Side-chain substitutions in a minibinder against a RelE/StbE toxin

A tryptophan on a strand near the N terminus marks one edge of the binding site on this bacterial RelE/StbE family addiction module toxin. The rest of the site is mostly helical, mixing acidic side chains with basic and hydrophobic ones.

Target sequence: MKLEWTGFALADRDAIFDFIEVDSPRSAVFVDDAVKEQVQQVLLFPESGRPGRVIGTRELVVRNLPYVIAYRVSDGVVRILRVLHTAQQWPDDLPH

Starting 94-residue minibinder: SPAERGRKPERVDSALRRLFARLIINNPGISEDTIDAFVRRVRDALFAARPGSADEVEELLRGLKPLRANYGLSGPADAAAFEILIEDVRQAYQ

Backbone model:
């Protein structure tokens, strides 16, 4: 399996880190590490996420954190589409 | 997309901020100024070299990895933080 990130997913990572770092650099690193670890679990077990709100996507909650990884699996590629806070209003569509 | 193409420098700077934070956390006995000097040295080398591909940027960063020793950042956690930088910067070039 090959891993790709959309530009929107990379921007989500940046925004999450920047938001948390204001209060706690240690917490910002912890959350970023947890997201990266969960992405590695998606690579190993692509079916572990639930069917997503957008057809053709899957969603996996980052362990013990209020973040969801939205992704797609196609042609041997896991593509990370978004990383969203669980309280955040979800977009009507996801990047390709 | 146009937004994605215009963000390589921002992605690199974000990856460097994450490296800085990891090195600070790993090294409470090393001054923030020392760690900042290392991260700035890496940043300056990246932007001066202007690598054009993910493979070129990885090769450059691997050549810079030993520089950590000049700043007292030779521990295994520091090496791991630098590997994360390499991965993050490669993603900016995809």
């Amino acid at each position: 399996m090959k891993l790709e990130w959309t530009g929107f997913a990379l921007a989500d990572r940046d925004a999450i880190f920047d938001f948390i770092e204001v209060d706690s650099p240690r917490s910002a690193v912890f959350v970023d590490d947890a997201v990266k670890e969960q992405v590695q679990q998606v690579l190993l077990f692509p079916e572990s996420g639930r069917p997503g709100r957008v057809i053709g996507t899957r969603e996996l909650v980052v362990r013990n954190l209020p973040y969801v990884i939205a992704y797609r699996v196609s042609d041997g590629v896991v593509r990370i589409l978004r990383v969203l806070h669980t309280a955040q209003q979800w977009p009507d569509d996801l990047p390709h | 997309s146009p937004a994605e193409r215009g963000r390589k420098p921002e992605r690199v700077d974000s990856a460097l901020r994450r490296l800085f934070a990891r090195l600070i956390i790993n090294n409470p006995g090393i001054s923030e100024d020392t760690i900042d000097a290392f991260v700035r040295r890496v940043r300056d080398a990246l932007f001066a070299a202007r690598p054009g591909s993910a493979d070129e940027v990885e090769e450059l960063l691997r050549g810079l990895k030993p520089l950590r020793a000049n700043y007292g950042l030779s521990g295994p956690a520091d090496a791991a933080a630098f590997e994360i930088l390499i991965e993050d910067v490669r993603q900016a070039y995809q």

Every structure and binding outcome described here comes from computation, and none from experiment. The binder meets the target mainly through helices 1 and 4. Each variant is compared with the parent sequence, the best design up to that point, and a mutation is carried forward only where stated.

Changing E to R at position 4, in a binder loop, is predicted to be harmless. The glutamate hydrogen-bonds to the backbone of target G7, whereas the arginine lies against target F8 and binder R5 takes up contact with G7. The exchange appears to be an even one.

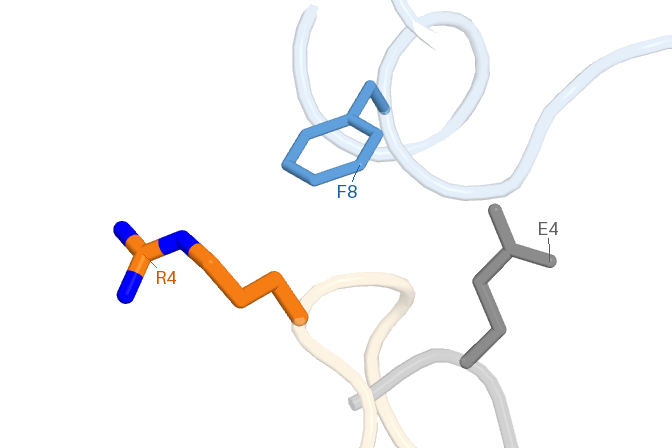
E to R at position 4 near target F8, with the old binder overlaid on the new pose, the old side chain gray, the new one orange and the target blue. These views use one predicted model apiece and draw its polar contacts as dashes; the discussion ignores those that don't recur across predictions.

S to H at position 14, in helix 1, leaves predicted binding about the same. Histidine keeps the serine's hydrogen bond to target D14 and adds one to target D18, while binder R17 gains a salt bridge to target E21. These extra polar contacts bring no evident advantage.

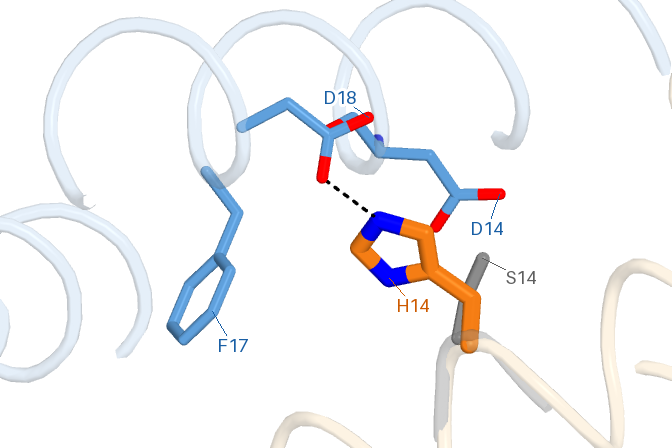
S to H at position 14, with target D14, F17 and D18.

The loop mutation R to F at position 7 gives a better predicted binder, which becomes the parent sequence. Neither side chain has a lasting contact with the target. Elsewhere, binder Q94 gains a hydrogen bond to the backbone of target W5, and binder E4 loses its packing against target G7. The benefit may be indirect, but its cause is unclear.

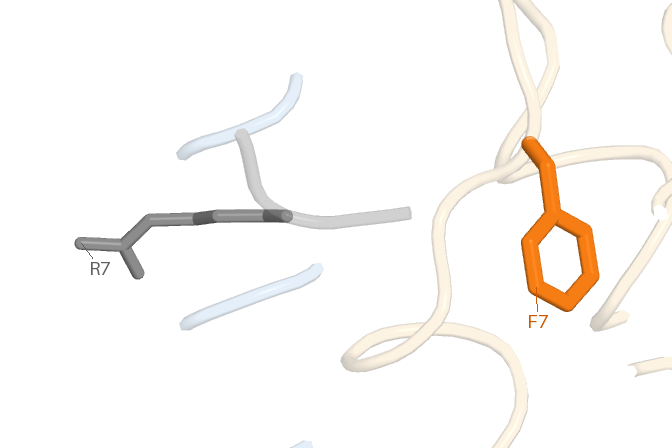
R to F at position 7, with the old binder overlaid on the new pose.

I to Q at position 25, in helix 1, is predicted to be harmful. Isoleucine rests against target R26 and V29, while glutamine reaches only V29. A polar amide is probably a poorer match for a surface formed by valine and the hydrocarbon stem of arginine.

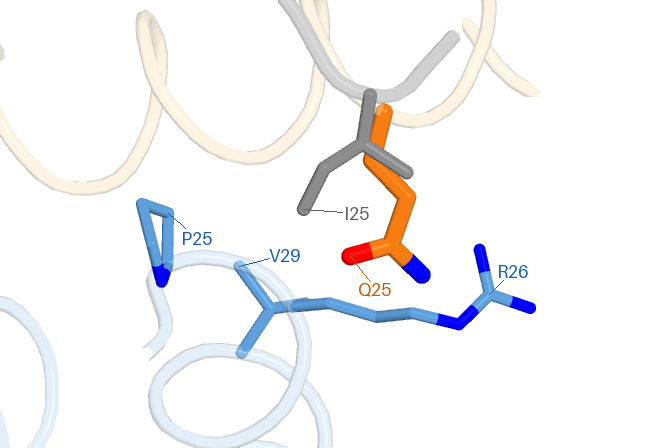
I to Q at position 25, with target P25, R26 and V29.

In helix 4, D to Y at position 88 is predicted to be harmless. Salt bridges to target R13 and K36 disappear, but the tyrosine hydrogen-bonds to target D14, and binder Q91 does the same with target W5. The new bonds may offset the lost charge pairing.

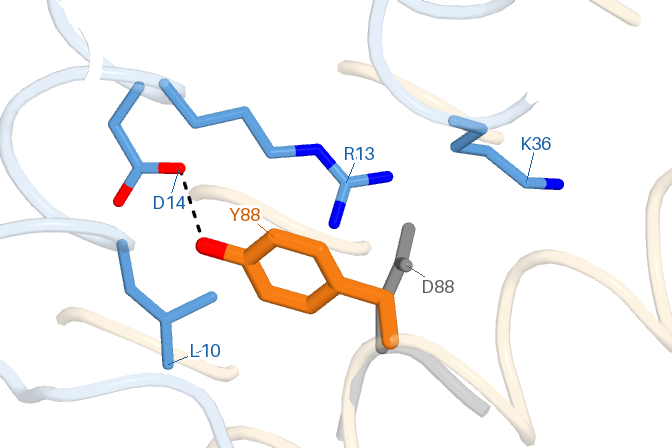
D to Y at position 88, with target L10, R13, D14 and K36.

Combining R to Y at position 18 with R to M at position 22 makes a far poorer predicted binder. In the parent sequence, binder R18 pairs with target D14 and lies against F17, close to the like charge of target R13. Binder R22, a turn along helix 1, touches target V29 and pairs with D32 and D33. The variant cannot be placed reliably on the target, and this result alone cannot divide the blame.

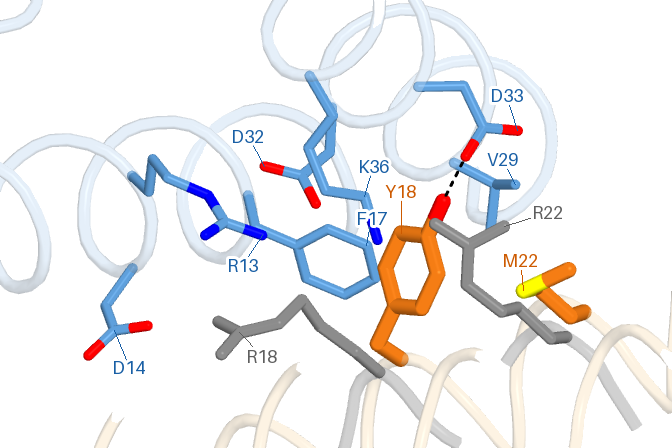
R to Y at position 18 and R to M at position 22, with target residues including D14, F17, D32 and D33.

On its own, R to M at position 22 is predicted to be very harmful, again leaving no trustworthy model of the complex. Methionine could offer a nonpolar surface to target V29, but it has no charge to answer D32 and D33. Those salt bridges probably anchor the helix.

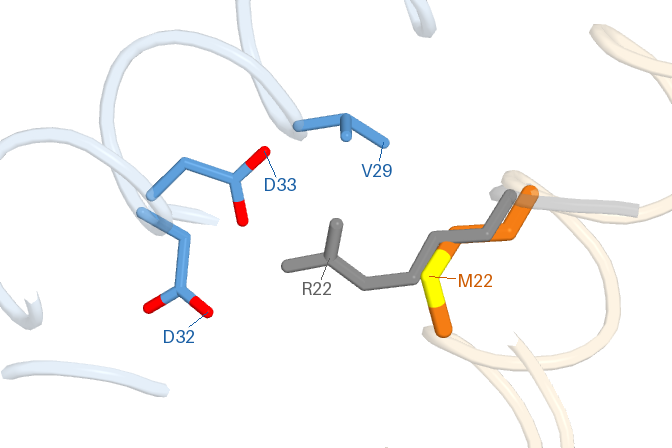
R to M at position 22, with target V29, D32 and D33.

The variant with R to Q at position 18 and F to R at position 20 is a poorer predicted binder. Glutamine stays against target F17 but gives up the salt bridge to D14, and neither residue at binder position 20 consistently meets the target. Binder R22 also loses its pairing with target D32, as does binder E87 with target K36. Either mutation could be responsible.

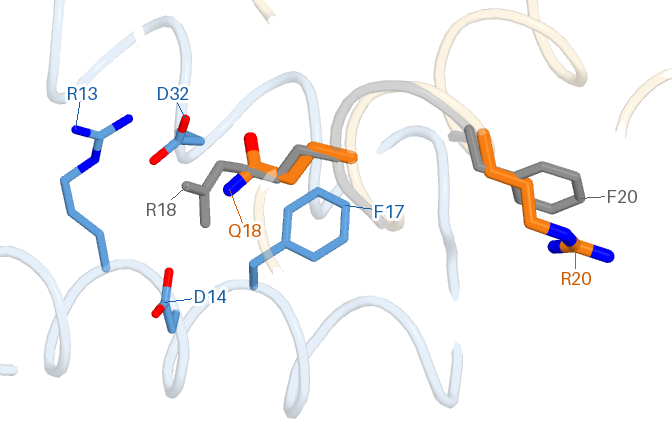
R to Q at position 18 and F to R at position 20, with target R13, D14, F17 and D32.

E to F at position 87, in helix 4, is predicted to be harmful. The glutamate forms a salt bridge with target K36, whereas phenylalanine finds no stable partner. Binder D88 also comes near the like charge of target D32. The lost attraction and added repulsion plausibly explain the decline.

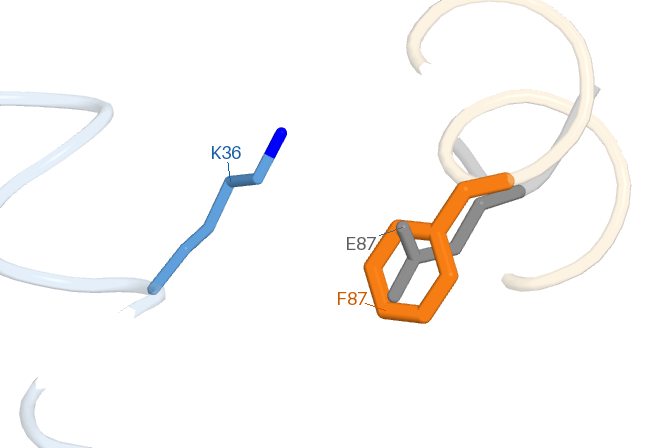
E to F at position 87, with target K36.

With R to M at position 11, in helix 1, the design is a poorer predicted binder. Arginine hydrogen-bonds to the backbone of target G7, lies across target L10 and A11, and pairs with target D14. Methionine only grazes D14, suggesting that a long side chain needs the charged tip to settle here.

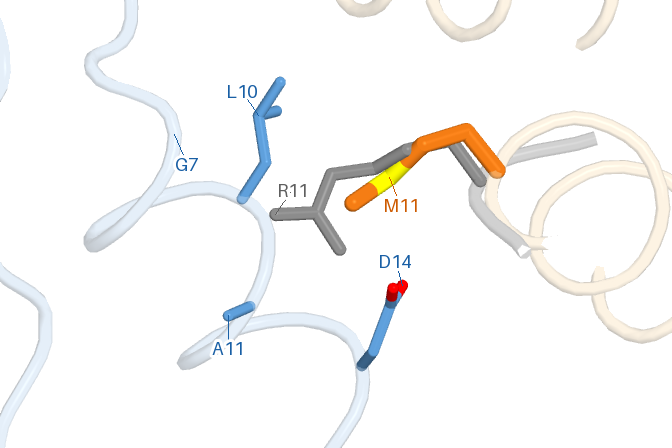
R to M at position 11, with target G7, L10, A11 and D14.

D to M at position 88 gives a far poorer predicted binder, whose position on the target is uncertain. Methionine cannot make the aspartate's salt bridges to target R13 and K36, but neither can the tolerated tyrosine, so charge loss is an incomplete explanation. The difference may be that tyrosine supplies a substitute hydrogen bond.

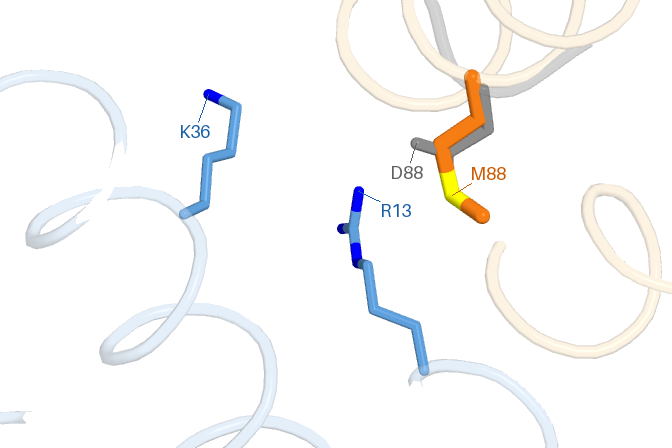
D to M at position 88, with target R13 and K36.

The mutation R to E at position 17, in helix 1, is predicted to be harmful. A salt bridge to target D18 gives way to a carboxylate close to target D18 and E21, where repulsion is likely. Distant contacts suffer too, including the hydrogen bond from binder Q94 to target W5.

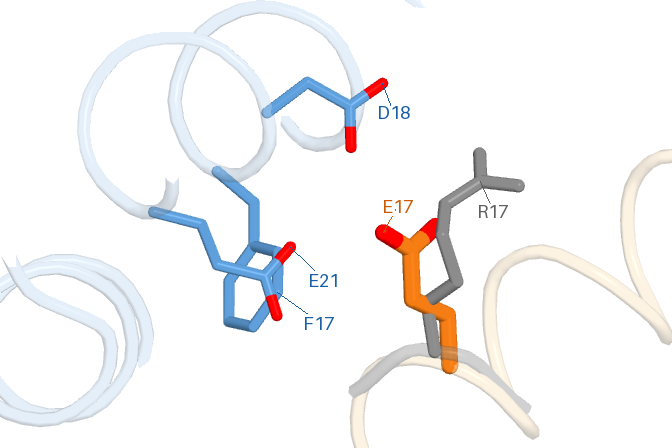
R to E at position 17, with target F17, D18 and E21.

Taken alone, F to R at position 20 is predicted to be helpful and joins the parent sequence. Phenylalanine makes no sustained contact from this helix 1 position, while arginine just brushes target E21. The contact is light, but a positive charge probably suits this acidic neighborhood. The result points to the glutamine at position 18 as the liability in the earlier pair.

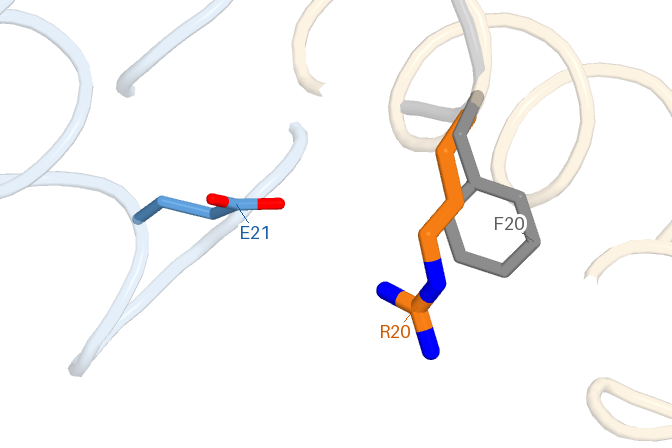
F to R at position 20, with target E21.

I to S at position 84, in helix 4, is predicted to be harmless. Both side chains only skim target K36, which may be why size and polarity matter little here.

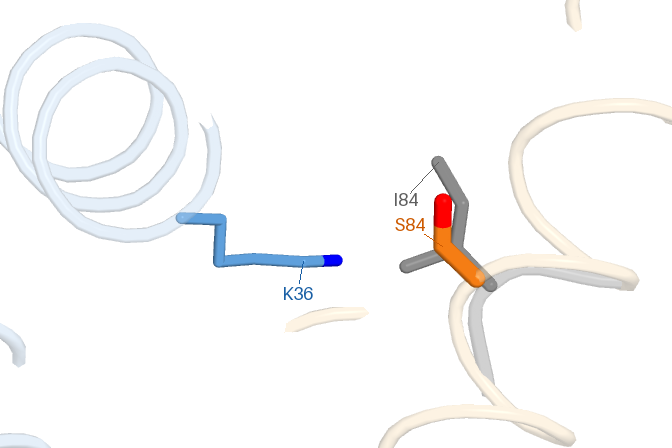
I to S at position 84, with target K36.

Q to L at position 91, also in helix 4, yields a better predicted binder and is carried forward. Glutamine leans on target W5, whereas leucine settles against target L10. A nonpolar side chain likely fits this hydrophobic patch better because it has no amide to pull away from water.

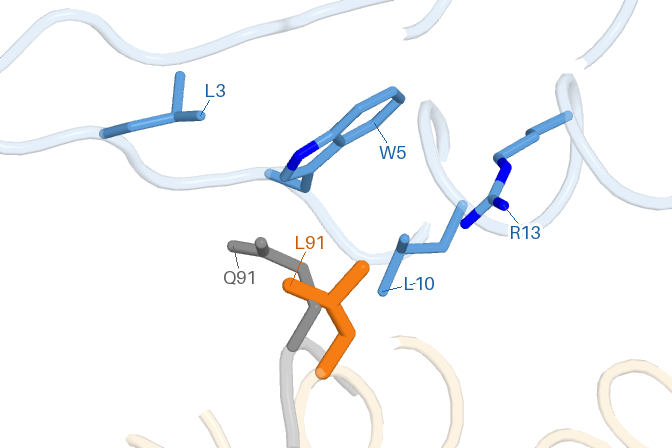
Q to L at position 91, with target L3, W5, L10 and R13.

Together, S to A at position 14 and I to V at position 25 are predicted to be helpful, and both enter the parent sequence. Alanine still touches target D14, without the serine's hydrogen bond. Valine keeps contact with target R26 and trades V29 for P25. Binder L91 gains contact with target W5, although binder R18 loses its bonds to target D32 and the R13 backbone. The smaller side chains may seat helix 1 better, but neither can be credited separately.

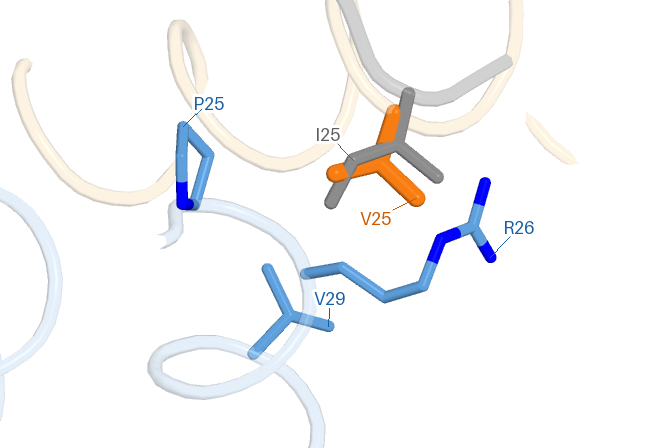
I to V at position 25, with target P25, R26 and V29.

R to F at position 18 with E to D at position 87 makes a poorer predicted binder. Phenylalanine preserves packing against target R13 and F17 but cannot pair with D14. Aspartate retains the glutamate's charge yet seems too short to reach target K36, which pairs with binder D88 instead. Either loss may contribute.

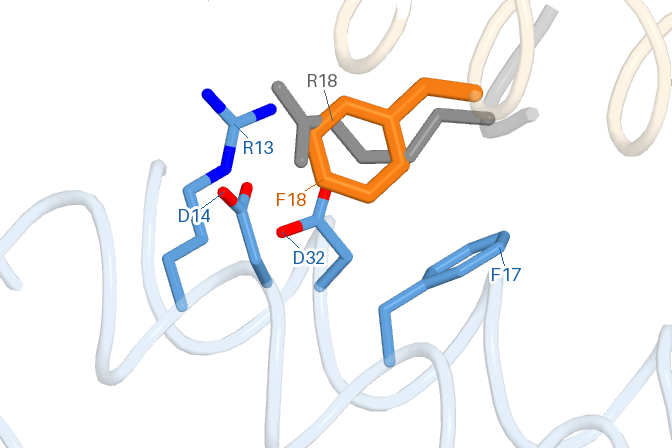
R to F at position 18, with target R13, D14, F17 and D32.

The single mutation R to A at position 18 is predicted to be harmful. Alanine still touches target F17, but the salt bridge to target D14 and the packing against R13 are gone. Glutamine and phenylalanine also retain F17 and lose D14, so the arginine's charge pairing appears to outweigh any repulsion from target R13.

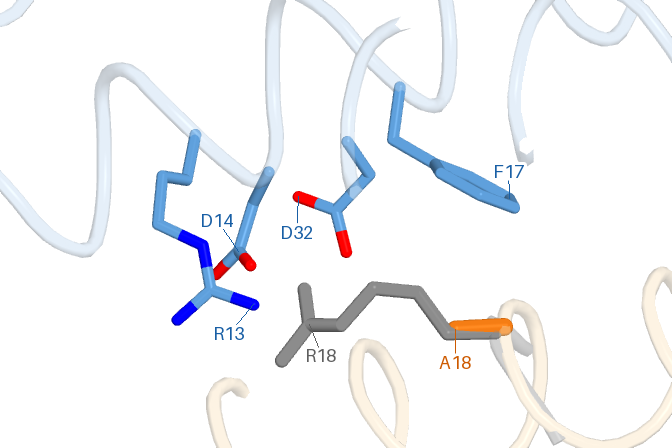
R to A at position 18, with target R13, D14, F17 and D32.

The best design of the series carries R to F at position 7, S to A at position 14, F to R at position 20, I to V at position 25 and Q to L at position 91. It is a far better predicted binder than the starting design, with a confidently modelled interface.

Final sequence: SPAERGFKPERVDAALRRLRARLIVNNPGISEDTIDAFVRRVRDALFAARPGSADEVEELLRGLKPLRANYGLSGPADAAAFEILIEDVRLAYQ

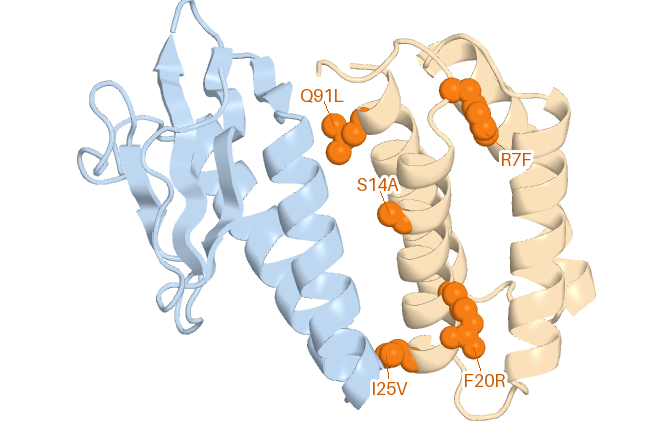
The final complex, with the target pale blue, the binder pale orange and the side chains that differ from the start as orange spheres.

The predictions favor a helix that presents arginines to the target's acidic residues. In the final model, binder R11 and R18 pair with target D14, binder R17 with target D18, binder R20 with target E21, and binder R22 with target D32 and D33. Small nonpolar residues fit among them, with binder A14 against target D14, binder A21 against target F17, and binder V25 against target P25 and R26.

On helix 4, the predictions favor glutamate at position 87 for target K36, a side chain able to make polar contacts at position 88, and leucine at position 91 for target W5 and L10. Phenylalanine is preferred to arginine at loop position 7, for reasons the contacts leave open. The changes they argue against are removing or reversing the charges of the helix 1 arginines, placing an amide at position 25 or phenylalanine at position 87, and above all putting methionine at position 22 or 88.